# Minibinder replacements against YwqN, position by position

The target is YwqN, a putative NAD(P)H-dependent FMN-containing oxidoreductase from Spirochaetia.

Target sequence: MQMMIVYGSPRKNGNSATLARAFSEEASKQYECSETFLQESSIEPCKACNWCKTHRRCLIEDDMNSLCERVKEADALCFATPVYWWGVSAQLKLFIDRLYQLELASFADKKLYVIAVGEDTLDGVQYRLIREQFEAICEYSTMKFAGYLPVSADDKHPIDKQSDALASARELLRAT

Starting minibinder: MSIPEEFARALVERRFSTRRARRVFLRFLRRRGISGEERERLLEEFLRLFEEGERAARRAAAR

Backbone model:
């Protein structure tokens, strides 16, 4: 089975990326894992031209062509993102928008895991908004929303609380 | 290409069992609010196309 791990962080050593690596290490026991750092990818915004709906590929020639092939092949996806302005990173949003070129059946029964790192406490509205967005995406696309890990980086968590977040990332694969 | 055809092609390519493929397609129909006779018609078309696709894939693999 194949898993695609998508890093929405602008920084390779950021908190969301660190958690995603811990998840990837655990997942590699069961999946062939690939990792994509979107900040290092050339991805243009969707232009809403709908050319893909009659040609089965996007008109724009950039890194999304190969990334979409990776998505089609994957049995599971993991999106790791910082929380920016109550949402996912711009990098992740660009990637998600460009998936519009794929046929809906391409997503069916794939598992989705989401890791979101914000500064607000875990009862903050941004974590619910992100969860609800991916719940809706999975509902529409017939995916399984298999796990969600919100993490607060800025609520006075000492180093040992970050160790708990790493453990939670390793446990996320077994969430239902 | 119709929705049953699109799903049948994709799920054959992904090597789904008939049972799994049926469950996934029924889930899709439910999430679209499709029920009654339309649900049964689409499911029947899907299963026919899925079975045809499985036979074709099995023939290709035997070469």
């Amino acid at each position: 089975m194949q898993m695609m791990i998508v890093y929405g962080s602008p920084r390779k050593n950021g908190n969301s990326a660190t958690l995603a690596r811990a998840f990837s290490e655990e997942a590699s026991k069961q999946y062939e894992c690939s990792e994509t750092f979107l900040q290092e990818s050339s991805i243009e915004p969707c232009k809403a031209c709908n050319w893909c709906k009659t040609h089965r590929r996007c008109l724009i020639e950039d890194d999304m062509n190969s990334l979409c092939e990776r998505v089609k092949e994957a049995d599971a996806l993991c999106f790791a993102t910082p929380v920016y302005w109550w949402g996912v990173s711009a990098q992740l949003k660009l990637f998600i928008d460009r998936l519009y070129q794929l046929e809906l059946a391409s997503f069916a029964d794939k598992k989705l895991y989401v890791i979101a790192v914000g500064e607000d406490t875990l009862d903050g509205v941004q974590y619910r908004l992100i969860r609800e967005q991916f719940e809706a995406i999975c509902e529409y696309s017939t995916m399984k929303f298999a796990g969600y890990l919100p993490v607060s980086a800025d609520d006075k968590h000492p180093i040992d609380k970050q160790s708990d977040a790493l453990a939670s990332a390793r446990e996320l694969l077994r969430a239902t | 290409m119709s929705i049953p055809e699109e799903f049948a092609r994709a799920l054959v390519e992904r090597r789904f069992s008939t049972r799994r493929a049926r469950r996934v397609f029924l889930r899709f129909l439910r999430r679209r609010g499709i029920s009654g006779e339309e649900r049964e018609r689409l499911l029947e078309e899907f299963l026919r196309l899925f079975e045809e696709g499985e036979r074709a894939a099995r023939r290709a693999a035997a070469r």

Every structure and every outcome described here is a model's prediction; none of it was measured in an experiment.

## The first helix, facing Glu103 to Lys110

The first candidate was p.Ala10Val/p.Arg14Tyr, two replacements on the binder's first helix. It was predicted to bind far worse, so the starting design remained the parent. In the parent, Ala10 packed on the target's Ala105, while the side chain of Arg14 hydrogen-bonded to the backbone of Ala108 and sat near Lys110, a like charge. The candidate had no reliable placement, so its new contacts are unknown. Losing arginine's hydrogen bond probably mattered, but the pair cannot show which replacement did the damage.

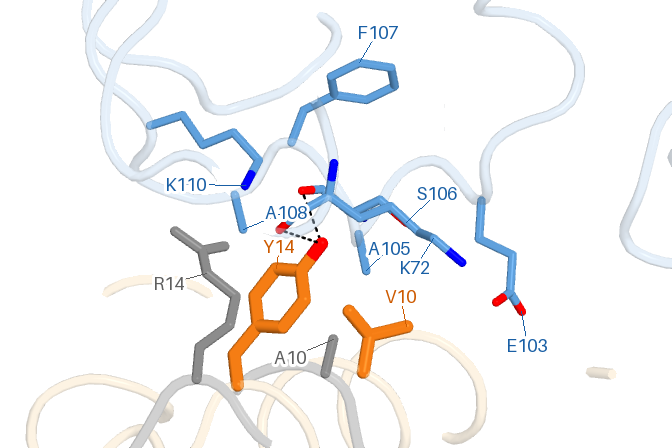
p.Ala10Val/p.Arg14Tyr, with the old side chains in gray, the new ones in orange and target residues including Ala105, Ala108 and Lys110 in blue. These views use one predicted model apiece and draw its polar contacts as dashes; a bond that most other predictions lack is treated as absent in the text.

Next came p.Glu6Ile, a single replacement near the start of the same helix. The calculation disfavored it, and the parent stayed. Glu6 had packed on the target's Glu103 and Ala105, and its side chain had hydrogen-bonded to the backbone of Leu104 and Ala105, despite the like charge of Glu103 nearby. Where Ile6 would sit could not be predicted with confidence. The likely cost is chemical: an isoleucine side chain cannot form hydrogen bonds.

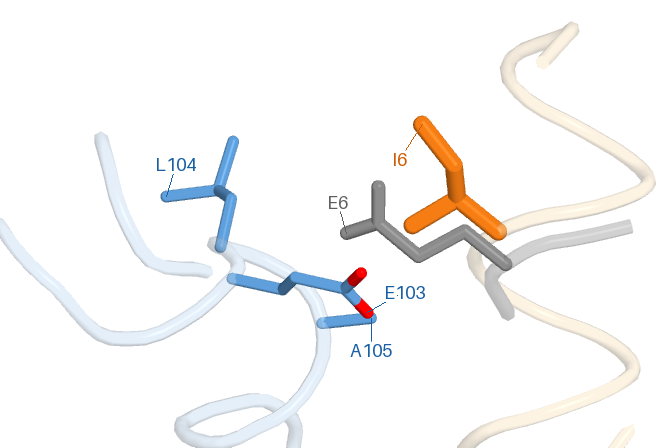
p.Glu6Ile beside the target's Glu103, Leu104 and Ala105.

The next candidate, p.Ala10Tyr/p.Arg27Met, touched both helices. It was expected to hurt binding badly, and the parent was kept. Ala10 was a small residue against Ala105. On the second helix, Arg27 made a salt bridge with the target's Asp109 and packed on Thr142, with the like charge of Lys144 close by. No dependable arrangement emerged for the variant. Tyrosine may have been too bulky for position 10, and methionine cannot form a salt bridge; the two effects were not separated.

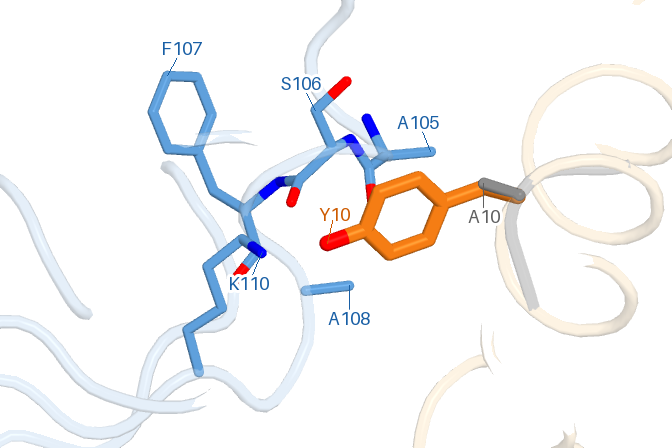
p.Ala10Tyr, laid onto the earlier design's pose, near the target's Ala105, Ser106, Ala108 and Lys110.

With p.Glu6Phe/p.Arg32Ile, one replacement fell on each helix. Predicted binding was far worse, and the parent did not change. Glu6 brought its hydrogen bonds to the backbone of Leu104 and Ala105; Arg32, on the second helix, used its side chain to hydrogen-bond to the backbone of the target's Tyr140 and packed on that residue. The variant's own contacts could not be read with any certainty. Both incoming side chains are nonpolar, so a loss of hydrogen bonding at both positions is a reasonable inference.

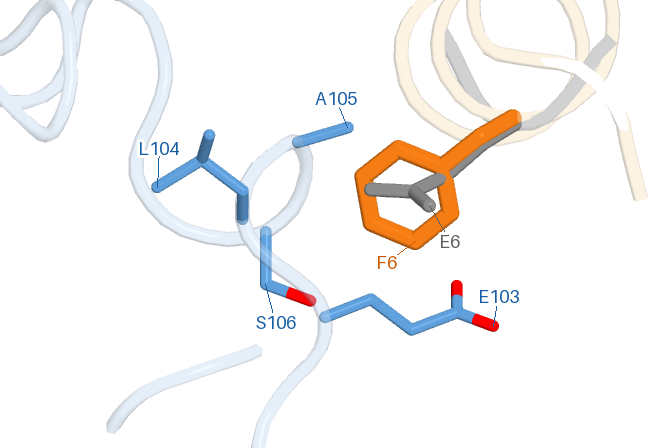
p.Glu6Phe, laid onto the earlier design's pose, with the target's Glu103, Leu104, Ala105 and Ser106.

## Arginine positions on both helices

The candidate p.Arg20Trp/p.Arg27Leu changed two residues of the second helix. The calculation disfavored it strongly, leaving the parent in place. Both arginines had made salt bridges with the target's Asp109, and Arg27 had also packed on Thr142. How the altered helix would lie was not predicted reliably. Tryptophan and leucine carry no charge, so the probable loss is the attraction to Asp109, though the share owed to each replacement is unknown.

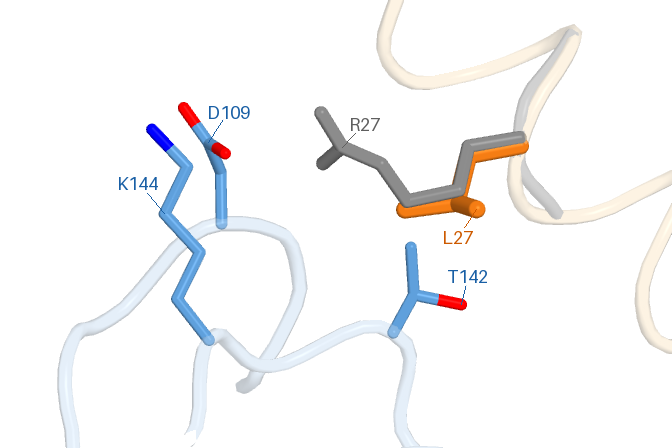
p.Arg27Leu, laid onto the earlier design's pose, near the target's Asp109, Thr142 and Lys144.

Another pair, p.Arg14Trp/p.Arg32Met, removed an arginine from each helix. This was predicted to bind far worse than the parent, which was retained. Arg14 had hydrogen-bonded to the backbone of Ala108, and Arg32 to the backbone of Tyr140, where it also packed. The model was unsure of the variant's position on the target. Methionine offers no hydrogen bond to replace the one at Tyr140, and tryptophan is a poor stand-in for a long, charged side chain; either could explain the result.

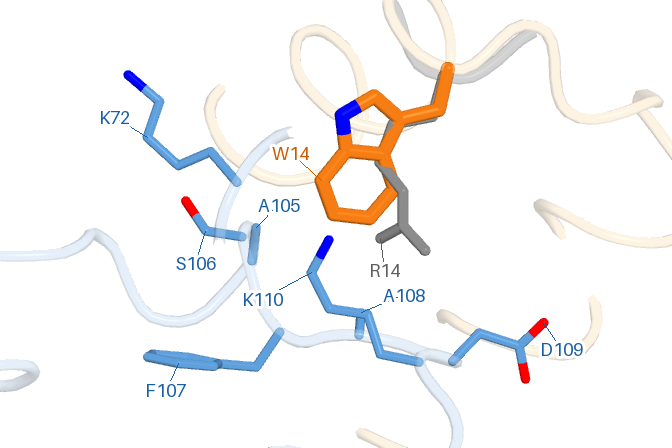
p.Arg14Trp, laid onto the earlier design's pose, among target residues including Ala105, Ala108, Asp109 and Lys110.

In p.Arg14Gln/p.Arg31Leu, glutamine took the place of Arg14 and leucine that of Arg31 on the second helix. The pair was expected to hurt a great deal, and the parent carried on unchanged. Arg31 had been a busy residue: its side chain hydrogen-bonded to the backbone of the target's Cys138 and Met143, and it packed on Glu139 and formed a salt bridge with it. The new contacts remained unresolved. Leucine can supply neither the charge nor the hydrogen bonds, which makes it the more obvious suspect, but glutamine was not tested alone.

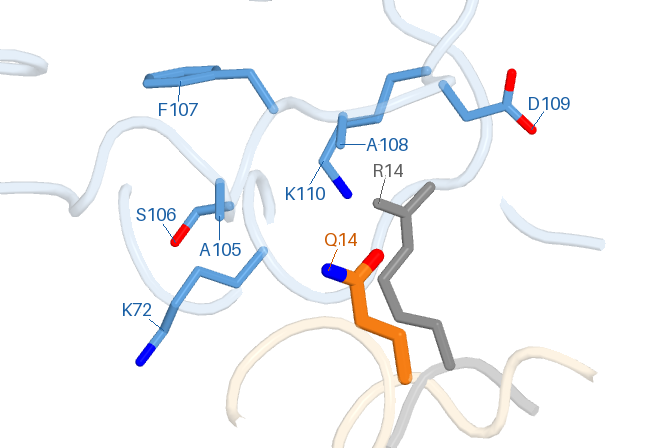
p.Arg14Gln near target residues including Ala105, Ala108, Asp109 and Lys110.

## The loop at residue 36 and the start of the first helix

The candidate p.Gly36Pro altered a loop residue of the binder. Predicted binding was about the same, so the parent was not replaced. Gly36 had no steady contact with the target, and neither did Pro36. That fits the flat result: a replacement away from the interface has little direct influence on it.

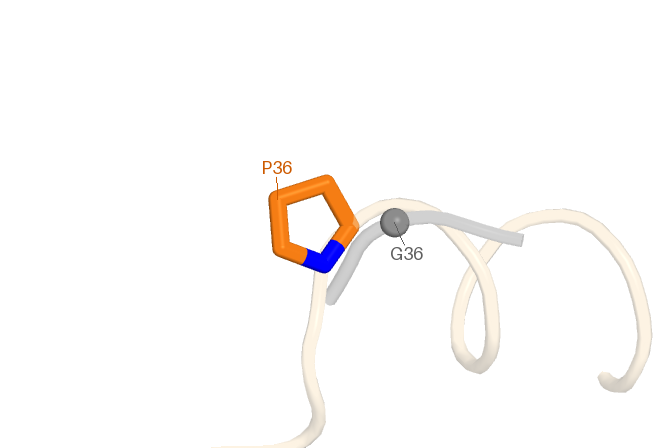
p.Gly36Pro in the binder's loop, with no target residue close enough to be drawn.

Next, p.Glu6Arg/p.Phe28Met reversed the charge at position 6 and replaced an aromatic residue on the second helix. The calculation disfavored the pair by a wide margin, and the parent stayed. Glu6 had lain near the like charge of Glu103, while Phe28 had packed on the target's Leu104. The candidate's placement was too uncertain to give new contacts. Arginine should be drawn to Glu103, yet any such gain evidently did not rescue the pair. The contacts do not settle why.

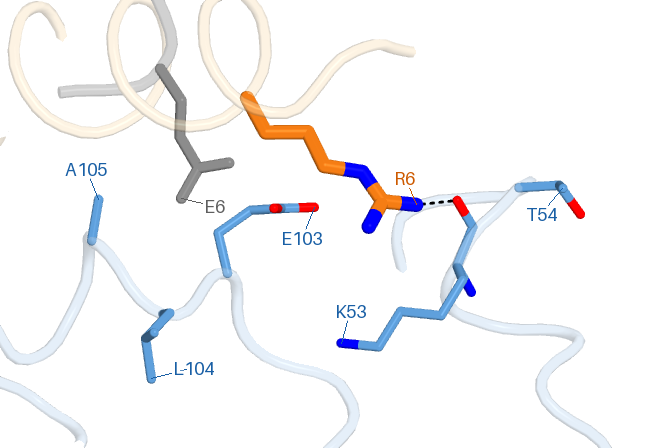
p.Glu6Arg with the target's Lys53, Thr54, Glu103, Leu104 and Ala105.

The candidate p.Glu6Phe/p.Arg27Gln brought phenylalanine back to position 6, this time with glutamine at position 27. It was predicted to bind far worse, and the parent held. At stake were Glu6's hydrogen bonds to the backbone of Leu104 and Ala105, and Arg27's salt bridge with Asp109 and packing on Thr142. Once again the variant could not be positioned with confidence. Phenylalanine's side chain cannot replace the hydrogen bonds, and neutral glutamine cannot replace the salt bridge, so both may have contributed.

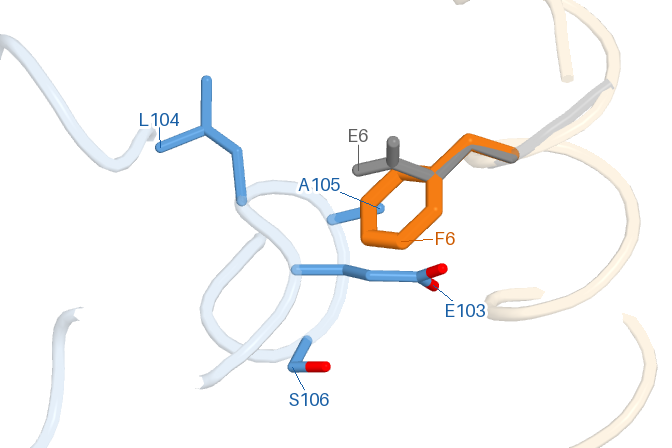
p.Glu6Phe, laid onto the earlier design's pose, beside the target's Glu103, Leu104, Ala105 and Ser106.

In p.Met1His/p.Phe7Val, the replacements were at the binder's first residue and on the first helix. The outcome was expected to be far worse, so the parent was kept. Met1 had made only marginal contact with Glu103, whereas Phe7 had packed on Ala105. The new contacts could not be determined. Valine is much smaller than phenylalanine and would probably cover less of the target, although the histidine's effect was never isolated.

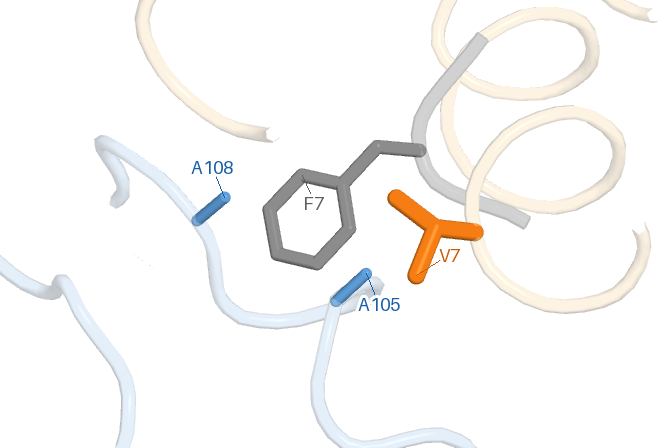
p.Phe7Val near the target's Ala105 and Ala108.

The pair p.Glu6Gln/p.Ala10Ser made two modest changes on the first helix. The prediction was essentially level with the parent, which was therefore retained. Here the contacts were clear. Gln6 still packed on Glu103 and still hydrogen-bonded through its side chain to the backbone of Leu104 and Ala105, though it no longer packed on Ala105. Ser10 packed on Ala105 as Ala10 had. Glutamine also removed the like charge facing Glu103, with no visible overall benefit. The preserved contacts are the likeliest reason for the tie.

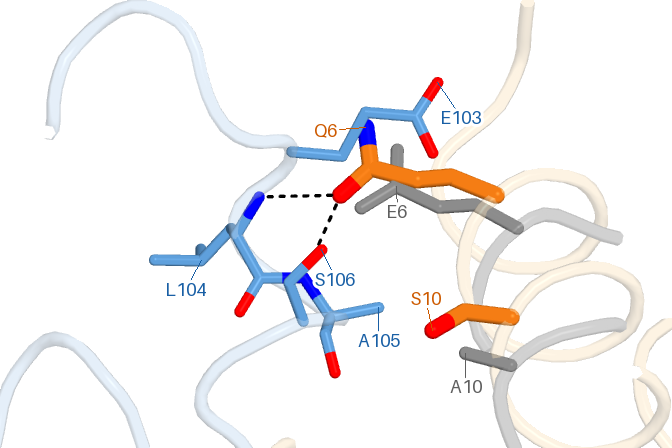
p.Glu6Gln/p.Ala10Ser with the target's Glu103, Leu104, Ala105 and Ser106.

Position 6 was then changed alone, in p.Glu6Leu. Binding was predicted to be worse, and the parent survived. As with isoleucine, the nonpolar side chain could not form Glu6's hydrogen bonds to the backbone of Leu104 and Ala105, a probable cause of the loss. The model gave no firm position for Leu6.

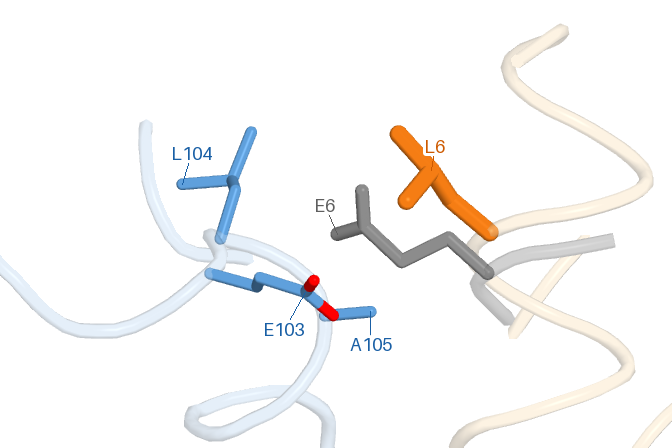
p.Glu6Leu beside the target's Glu103, Leu104 and Ala105.

## The second helix, near Leu104 and Thr142

The candidate p.Phe28Tyr kept the aromatic ring and added a hydroxyl group. The calculation disfavored it, and the parent remained. Phe28 had packed on the target's Leu104, a nonpolar partner. Contacts for Tyr28 could not be assigned reliably. The extra polar group may suit this greasy neighborhood poorly.

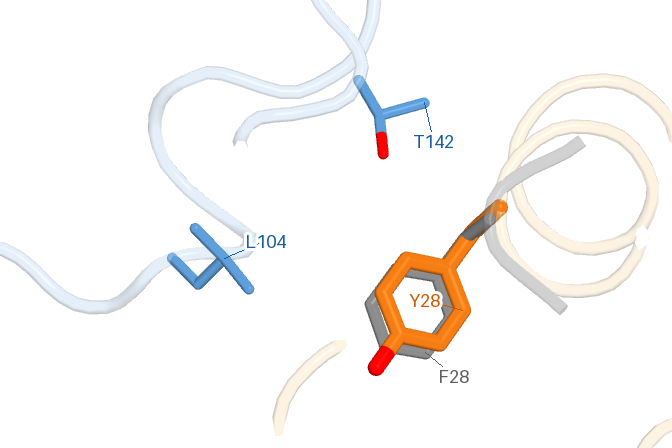
p.Phe28Tyr near the target's Leu104 and Thr142.

Then came p.Arg27Glu, a charge reversal on the same helix. It was predicted to bind better and became the new parent, so Glu27 was carried forward. The replacement gave up Arg27's salt bridge with Asp109 but kept the packing on Thr142, and it removed the like charge near Lys144. Elsewhere, Arg14 gained packing on Lys110 and Arg31 gained packing on Thr142. A negative side chain probably suits the surroundings of Lys144 better than a positive one, though no salt bridge between them was predicted.

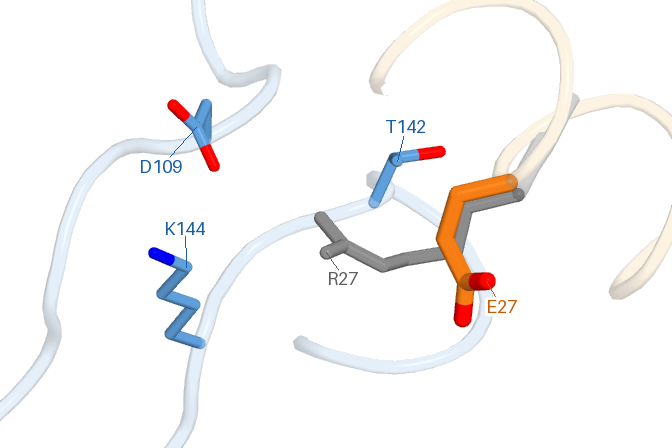
p.Arg27Glu with the target's Asp109, Thr142 and Lys144.

On that parent, p.Arg31Leu/p.Arg32Phe replaced two adjacent arginines. The pair was expected to hurt severely, and the Glu27 parent stayed. Arg31 now hydrogen-bonded through its side chain to the backbone of Cys138, Glu139 and Met143, packed on Glu139 and Thr142, and held its salt bridge with Glu139. Arg32 hydrogen-bonded to the backbone of Tyr140 and packed there. The variant had no dependable placement. Leucine and phenylalanine have neither the charge nor the hydrogen-bonding groups to substitute, which probably explains much of the loss.

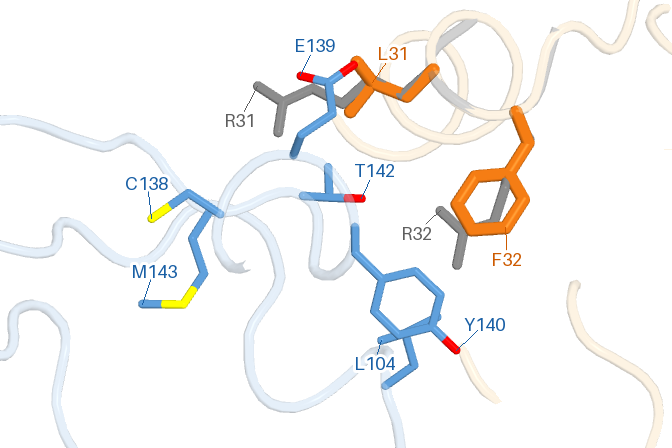
p.Arg31Leu/p.Arg32Phe, laid onto the earlier design's pose, among target residues including Cys138, Glu139, Tyr140 and Met143.

## Residues 7 and 10 on the first helix

The candidate p.Phe7Trp/p.Ala10Val enlarged two side chains facing the target. It was predicted to bind far better, and the new parent carried Trp7 and Val10 along with Glu27. Phe7 had packed only on Ala105; Trp7 packed on Leu104, Ala105 and Ala108. Val10 packed on Glu103 as well as Ala105. Arg14 gained a side-chain hydrogen bond to the backbone of Ser106 and packing on that residue, but lost its packing on Lys110. Glu6 lost its hydrogen bond to the backbone of Ala105 and its packing there. The broader nonpolar coverage plausibly outweighed these losses, but the two replacements share the credit.

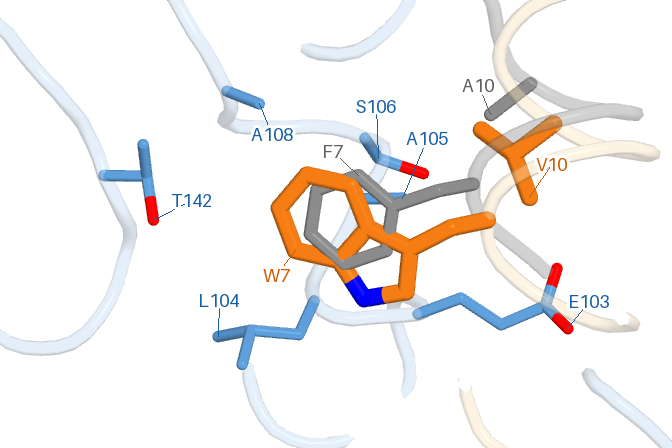
p.Phe7Trp/p.Ala10Val with target residues including Glu103, Leu104, Ala105 and Ala108.

## Residues 24 and 27 on the second helix

The candidate p.Val24Tyr/p.Glu27Leu returned to the second helix. It was predicted to bind far worse, and the parent was unchanged. Several contacts looked favorable: Tyr24 packed on Ala108 and Asp109 and hydrogen-bonded to Asp109, where Val24 had only packed on Asp109. Leu27 still packed on Thr142, and Phe28 gained packing on Leu104. Against that, Arg23 lost its salt bridge with Asp109, and Arg31 lost its packing on Thr142. The broken salt bridge may account for part of the drop, but the contacts do not fully explain its size.

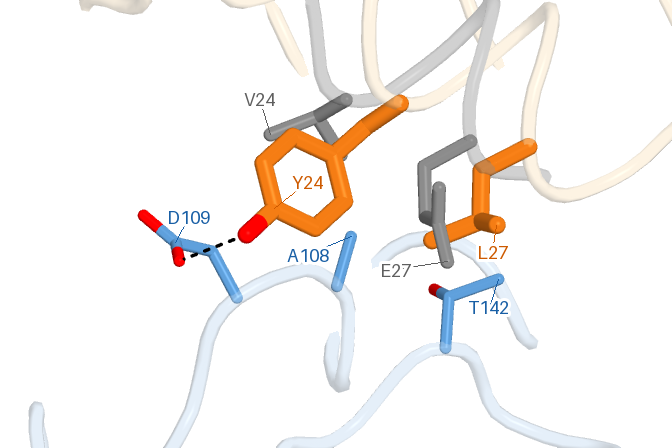
p.Val24Tyr/p.Glu27Leu near the target's Ala108, Asp109 and Thr142.

## What this target wants from a binder

The overall best was the parent carrying p.Phe7Trp/p.Ala10Val/p.Arg27Glu, predicted to bind far better than the starting design.

Best design: MSIPEEWARVLVERRFSTRRARRVFLEFLRRRGISGEERERLLEEFLRLFEEGERAARRAAAR

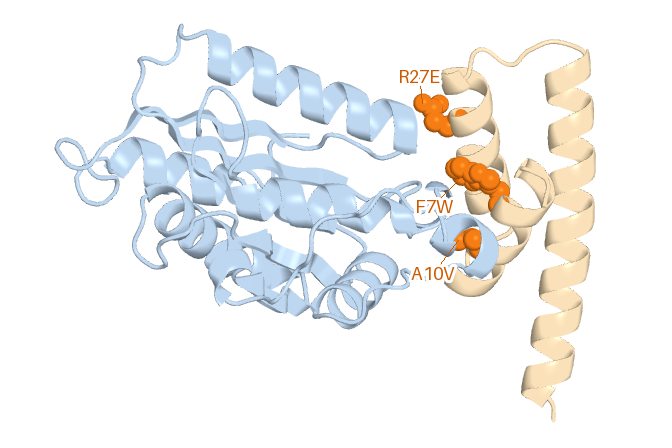
The whole final complex, with the target in pale blue, the binder in pale orange and the side chains that differ from the start as orange spheres.

On the first helix, the predictions favor a broad aromatic residue at position 7, covering Leu104, Ala105 and Ala108, beside a small or medium side chain at position 10. Ala, Ser and Val all appeared there in designs that held level or gained, whereas Tyr appeared only in a losing pair. Since Trp7 and Val10 arrived together, their separate values are unknown. Position 6 favors a polar side chain: Glu, or Gln when paired with Ser10. Ile and Leu each lost on their own, and Phe and Arg lost in pairs.

Arginine is favored at position 14, where it reaches the backbone of Ala105, Ser106 and Ala108 in the final model, and at positions 31 and 32, where it serves the stretch from Cys138 to Met143. Every uncharged replacement tried at these positions was disfavored, though always in a pair. Arg20 and Arg23 both form predicted salt bridges with Asp109, so positive charge there looks worth keeping.

Position 27 favors Glu, the one gain that came from a single replacement. Met, Leu and Gln fared badly there, but only alongside other changes. Phe28 is better left without a hydroxyl, and Val24 has no demonstrated improvement. Loop residue 36 tolerates Pro, but offers no contact to build on.

In short, the calculation favors nonpolar bulk over Leu104 to Ala108, arginines for exposed backbone and for acidic Asp109 and Glu139, and a negative charge near Lys144. It advises against trading hydrogen-bonding or charged side chains for greasy ones, and shows that a few attractive new contacts do not guarantee better predicted binding.